Student: The target is 3-hydroxyacyl-ACP dehydratase from Bacteroidales.

Target sequence: MLLNSYFEITNKVATDDGFRYSVKLNPDHEVYKGHFPGMPVCPGVCSTQMIRECIQEATGVKLLISELKQVKFSSLITPNENPNLDIVFSLSDEGDSYKTKCTIESGDTTFLTLKGELKKMQ

Starting minibinder: QPNLNPSEIAFYKFFLGLPLSEEQLKEVKKNPDYVKGFTLDELKERIKELIRKEPKSREQLKKNIPFLGEAIAKVAQEVLNQ

In silico complex, binder last:
């Protein structure tokens, strides 16, 4: 669980087919000691986990990543320079799963684009 | 059995939060539209090959388990138990 240690949710707005979550990164998180000393950069996996946790919050459903159909890292996320991010996602309910398209952005900068599938857990 | 090229090694290390060499970091920055798709089974095979080629990454991958999320952490732990 990265929520409230790696990042915190600062705002949530519903959209036509999903949500926009505003988040604030913690640049002092211990993951940055190894990634990278003196130059914190968000690991790709922490970005995908943050997305999953926001979708779990939005749906109230426990979810596991079942597939990453496409992950595009358009720019490195540096938490000291860009601690405030928007996570914008759409959801398609497939019954046993959600299909999602998601971006992580700040202003006009897109850091990540993702297409994936999240399996619903009971 | 996957045969990871240097660009793929840099990508998966960046994805898994593993330390990058200066050359690997340049590779990640050089490809801003770095696009990959994979299933969890494919990720498992990519991690196996990564650890085989760079055994030093094993220890940091163990430390990263709490940050990987449940699905990816399970895959990484399966490789680490081998």
């Amino acid at each position: 669980m990265l929520l409230n240690s790696y990042f915190e949710i600062t705002n949530k707005v519903a959209t036509d087919d999903g949500f926009r979550y505003s988040v604030k990164l913690n640049p002092d998180h211990e993951v940055y000691k190894g990634h990278f000393p003196g130059m914190p950069v968000c690991p790709g996996v922490c970005s995908t986990q943050m997305i999953r946790e926001c979708i779990q919050e939005a749906t109230g459903v426990k979810l596991l990543i079942s597939e990453l159909k496409q992950v595009k890292f358009s720019s490195l996320i540096t938490p000291n320079e860009n601690p405030n991010l928007d996570i914008v996602f759409s959801l398609s309910d497939e019954g046993d799963s959600y299909k999602t398209k998601c971006t992580i952005e700040s202003g006009d900068t897109t850091f990540l684009t993702l297409k994936g599938e999240l399996k619903k857990m009971q | 059995q996957p045969n990871l090229n240097p660009s793929e090694i840099a990508f998966y290390k960046f994805f898994l939060g593993l330390p990058l060499s200066e050359e690997q970091l340049k590779e990640v920055k050089k490809n801003p539209d770095y696009v990959k798709g994979f299933t969890l089974d494919e990720l498992k095979e990519r991690i196996k090959e990564l650890i085989r080629k760079e055994p030093k990454s094993r220890e940091q991958l163990k430390k990263n388990i709490p940050f990987l999320g449940e699905a990816i952490a399970k895959v990484a732990q399966e490789v680490l138990n081998q």

Tutor: Every structure and every shift in binding here comes from prediction, not measurement.

Student: With the starting binder as the template, how should a design with F15→M and G69→Y rank?

Tutor: Far below it, with no reliable bound pose predicted. In the template, F15 on the binder's first helix rests against target G44, V45, L68 and F73, while loop residue G69 only grazes target Q49. Methionine may fill that greasy site less well, or tyrosine may crowd the loop.

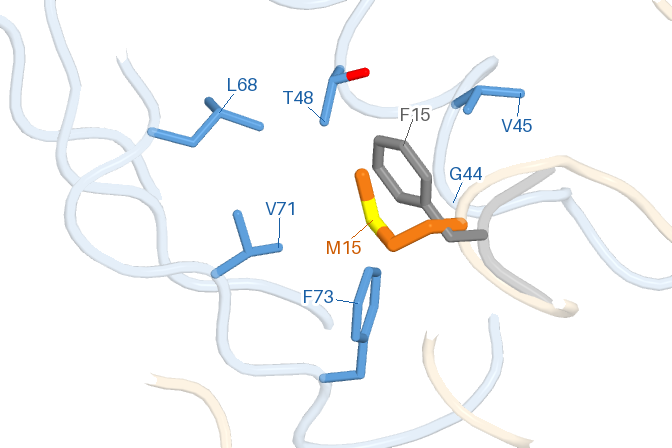
F15→M near target G44, V45, L68 and F73, with the old side chain gray, the new one orange and target residues blue. In every panel, a dashed line is a polar contact in that particular model; the text follows the consensus of the predictions, so the two can differ.

Student: Were the binder to carry F67→M and I72→P, how would it fare?

Tutor: Likely worse than the template. F67, in the fourth helix, lies against target H29, E30 and V31; methionine keeps only V31. Position 72 still meets target V45, but proline may distort the fifth helix. Elsewhere, binder D33 loses its salt bridge to target K72, and binder F15 and T39 lose packing.

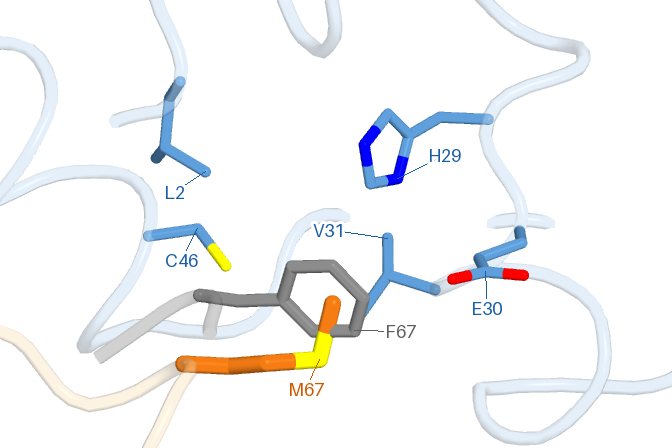
F67→M near target H29, E30 and V31.

Student: Are K36→Y and F67→I bad news for binding?

Tutor: No, predicted binding rises, and this design becomes the template. Loop position 36 keeps its backbone hydrogen bond to target V71. I67 trades the phenylalanine's contacts for target C46, which may suit a compact hydrophobic side chain. Either change could be responsible.

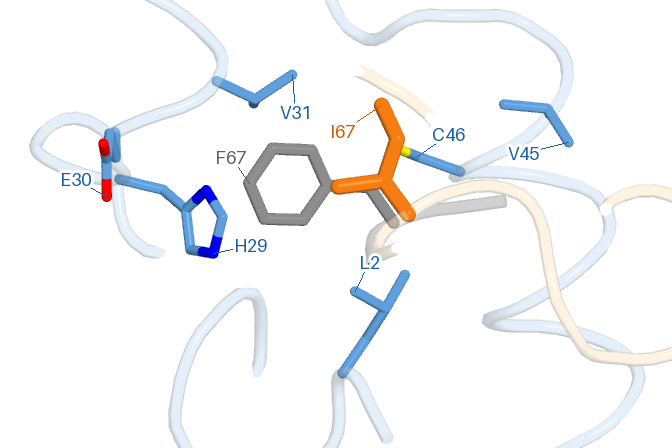
F67→I near target H29, E30, V31 and C46.

Student: Can you tell me how binding shifts, if at all, with P19→L and L68→Y?

Tutor: It shifts sharply downward in the prediction, leaving no trustworthy pose. Binder L68, in the fourth helix, sits against target V45, where tyrosine may be too bulky. P19 only brushes target G34 and F36, but its rigidity could help shape the binder's loop.

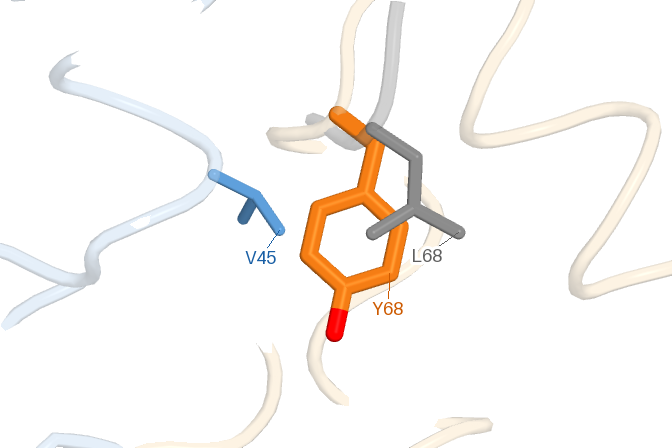
L68→Y beside target V45.

Student: Do L20→F and Y36→F bring about stronger binding?

Tutor: No, predicted binding about matches the template, which stays. Loop position 20 leans on target F36 with either side chain. The binder's new F36 keeps the backbone bond to target V71 and reaches target F73, while binder F11 loses F73. Binder I67 also gains target L2. These gains and losses may cancel.

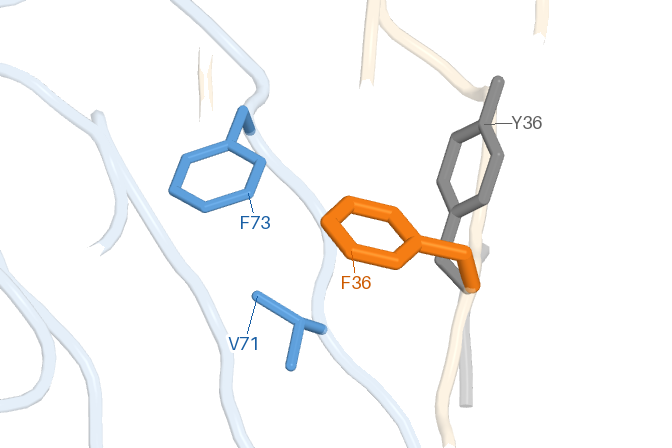
Y36→F beside target V71 and F73.

Student: Where should L18→Y with V28→E rank?

Tutor: Below the template, by prediction. Loop position 18 skims target H35 and F36 either way, and position 28, in the second helix, goes from grazing target L76 to grazing F73. Binder P32 swaps packing on target S74 for a hydrogen bond involving backbone with K72, and binder I67 gains target V45. These contacts don't clearly explain the decline.

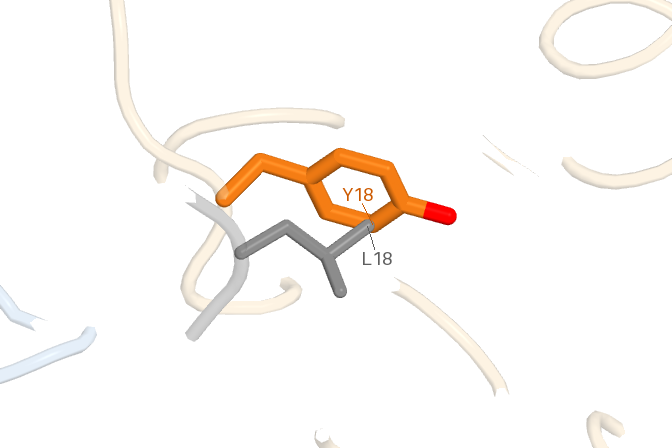
L18→Y, with no target residue close enough to draw.

Student: How would a binder carrying F15→T and L68→M fare?

Tutor: Likely far worse. T15 makes backbone hydrogen bonds with target G44 and V45 but loses the ring's packing against them and target L68. Binder M68 still touches V45, while binder T39 leaves target E67. I infer that backbone bonds cannot replace the ring's hydrophobic bulk, though M68 may contribute too.

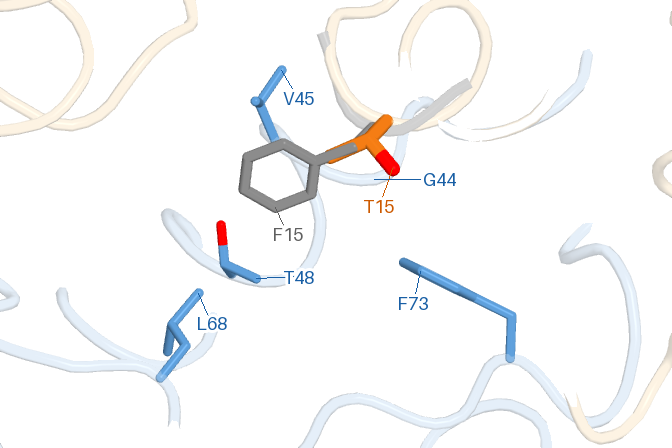
F15→T near target G44, V45, L68 and F73.

Student: Do P19→Q and L40→E spell trouble?

Tutor: Yes, predicted binding suffers badly. Q19 stays as peripheral as the proline. L40, in the third helix, rests on target S66, whereas glutamate finds no lasting contact. A charged group probably prefers water there, and the neighboring target E67 might repel it. Losing the proline could matter as well.

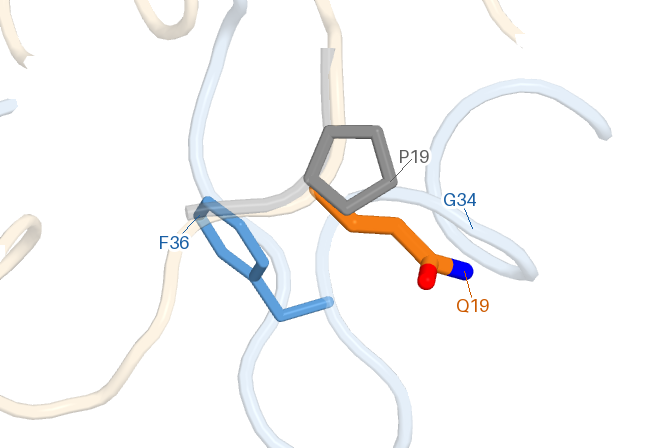
P19→Q near target G34 and F36.

Student: Which way does binding move, if at all, with Y36→N and I67→E?

Tutor: Steeply downward, in the model. N36 loses the backbone bond to target V71 and merely brushes K69. E67 on the binder gives up packing against target C46, only skimming it, H29 and V45. That largely nonpolar patch probably offers a charge little compensation for shedding water, though both changes remove contacts.

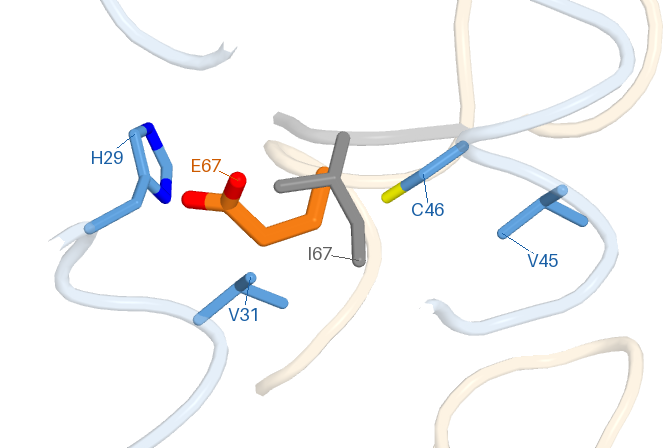
I67→E near target H29, V31, V45 and C46.

Student: Does pairing F15→M with L18→E strengthen binding?

Tutor: No, predicted binding weakens greatly, and no dependable pose emerges. The ring that lay against target G44, V45 and L68 is gone, and a charge replaces the leucine near target H35 and F36. Each design so far that replaces F15 does very poorly, suggesting the ring matters, although it never changes alone.

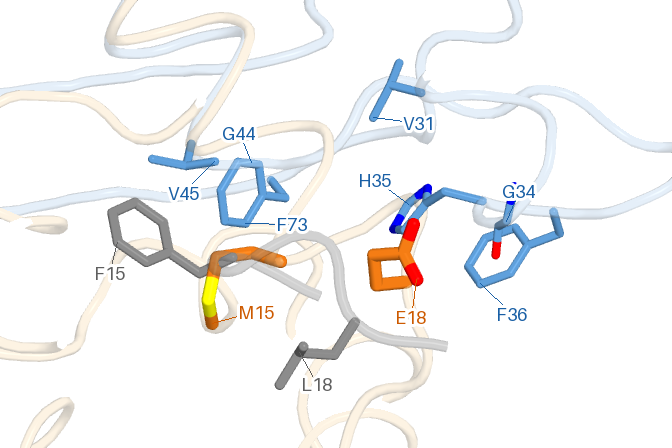
F15→M and L18→E overlaid on the template's pose, near target G34, H35, F36, G44, V45 and F73.

Student: How should L18→R with L40→K rank against the template?

Tutor: Far below, with no convincing complex predicted. Both changes replace leucine with a positive charge, including the leucine resting on target S66. Designs with either charge at position 40 do badly, so lost hydrophobic packing is a simpler inference than repulsion. R18 may add to the damage.

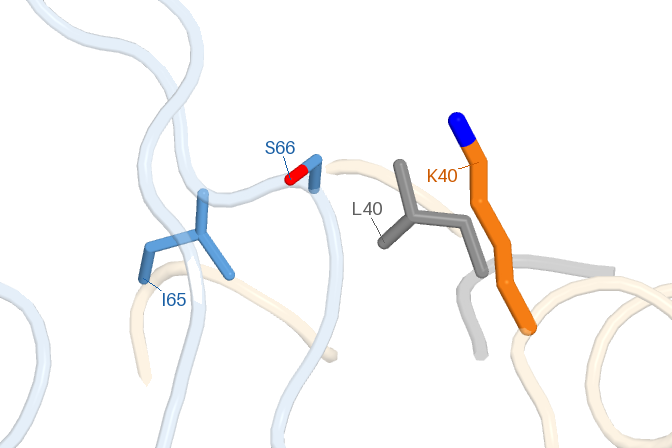
L40→K overlaid on the template's pose, beside target I65 and S66.

Student: Were the binder to carry G17→M and D33→N, how would it do?

Tutor: Likely far worse. Loop residue G17 hardly meets the target, while methionine reaches target V31, H35 and P43. N33, also in a loop, still touches target K72 but loses the salt bridge, and binder I67 comes off target C46. Perhaps methionine crowds the site or the loop needs glycine's flexibility; the salt bridge's share is unclear. New contacts alone don't guarantee improvement.

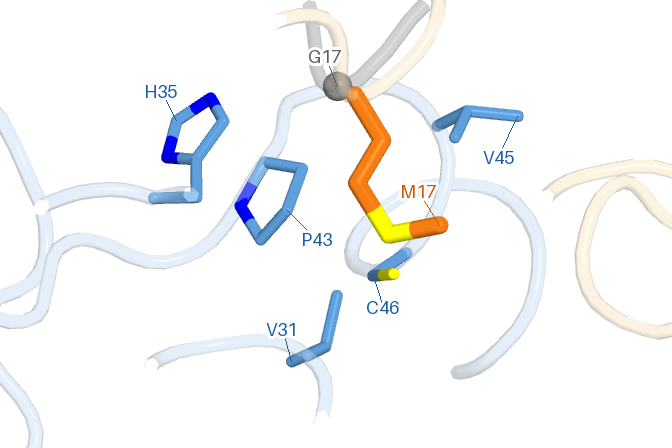
G17→M near target V31, H35, P43 and C46.

Student: Are L18→M and F38→L bad for binding?

Tutor: Yes, predicted binding suffers. M18 remains at the fringe. Loop position 38 keeps its backbone hydrogen bond to target L68, but leucine no longer packs against that residue. Binder F15, T39 and L40 also lose contact with target L68, E67 and S66, respectively, so the ring may help seat this whole stretch.

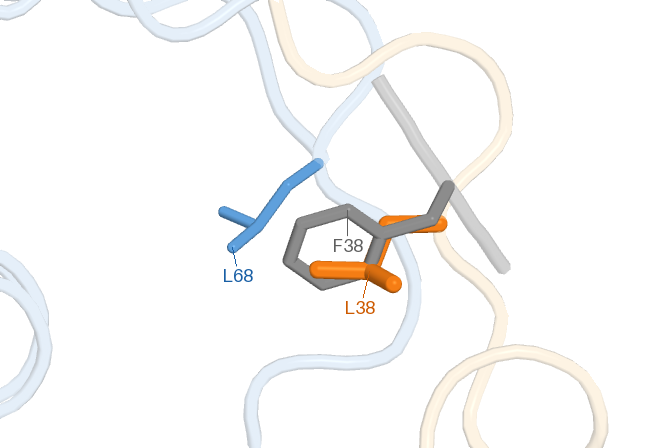
F38→L beside target L68.

Student: How does binding shift, if at all, with F38→W and E70→K?

Tutor: It barely shifts in the prediction, so the template stays. W38 keeps both the backbone bond and the packing with target L68, consistent with an aromatic preference, although binder F15 loses that residue. K70, in the fifth helix, still lies against target L64 but forfeits the salt bridge to K62. That bridge seems dispensable, unless tryptophan compensates.

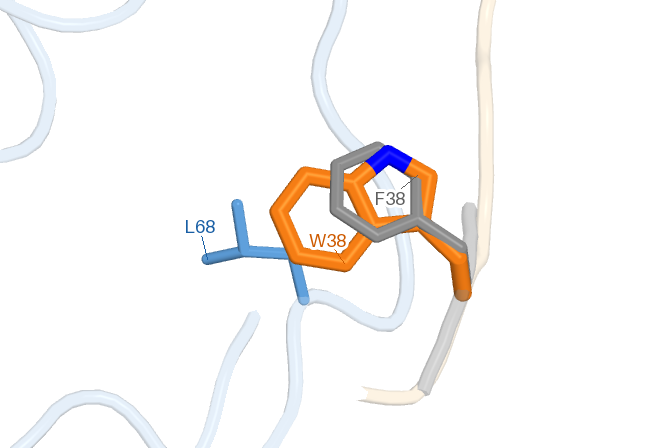
F38→W beside target L68.

Student: Do Y34→K and N64→R give stronger binding?

Tutor: Yes, stronger binding is predicted, and this design becomes the template. Loop position 34 only skims target V71 and K72 before and after. N64, in the fourth helix, has no stable contact, but the longer arginine lies against target V31 and hydrogen-bonds to its backbone. That makes R64 the likelier contributor, though it isn't tried alone.

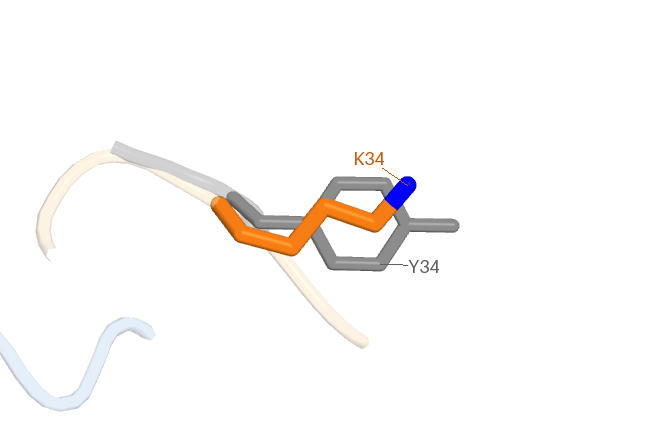
Y34→K, with no target residue close enough to draw.

Student: How should P32→M with D33→G rank?

Tutor: Above the template in predicted binding, so both changes are kept. P32 rests on target S74, while methionine spreads across F73, S74, S75 and L76. D33 by now hardly touches target K72, so there is no salt bridge to lose, and glycine makes a backbone hydrogen bond with target F73. A more flexible loop plausibly settles closer, with both changes potentially helping.

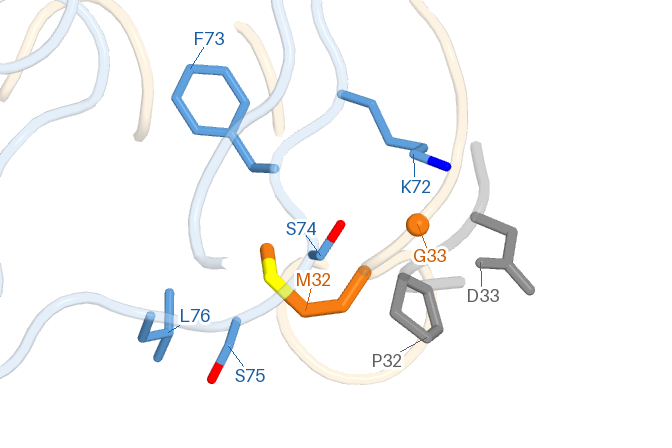
P32→M and D33→G along target K72, F73, S74, S75 and L76.

Student: Which design is best overall?

Tutor: That one, carrying P32→M, D33→G, Y34→K, K36→Y, N64→R and F67→I. It is predicted to bind far better than the starting binder, with a confidently modelled interface.

Final sequence: QPNLNPSEIAFYKFFLGLPLSEEQLKEVKKNMGKVYGFTLDELKERIKELIRKEPKSREQLKKRIPILGEAIAKVAQEVLNQ

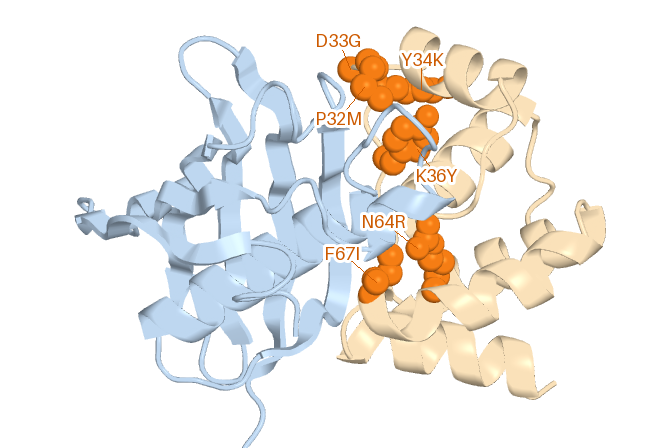
The final complex, with the target pale blue, the binder pale orange and side chains that differ from the start as orange spheres.

Student: What does this target want from a binder?

Tutor: The predictions favor aromatic binder residues F11, F14 and F15 around target F73, with F15 also covering G44, V45 and L68. They favor a loop running along the target's strand, with backbone hydrogen bonds from binder positions 33, 36 and 38 to target F73, V71 and L68. There, methionine at 32 with glycine at 33 does well, as do aromatic rings at 36 and 38.

Around that center, the best design sets binder L20 and L25 against target F36, L40 against S66, I67 against V31 and C46, and L68 and I72 against V45. Binder R64 reaches the backbone of target V31.

Because the changes come in pairs, the warnings are inferences. The predictions argue against removing the ring at binder position 15 or 38, putting charge at 40 or 67, bulk at 17 or 68, or proline at 72, and replacing L18 or P19. Overall, they favor well-fitted hydrophobic packing and backbone hydrogen bonds over reliance on salt bridges.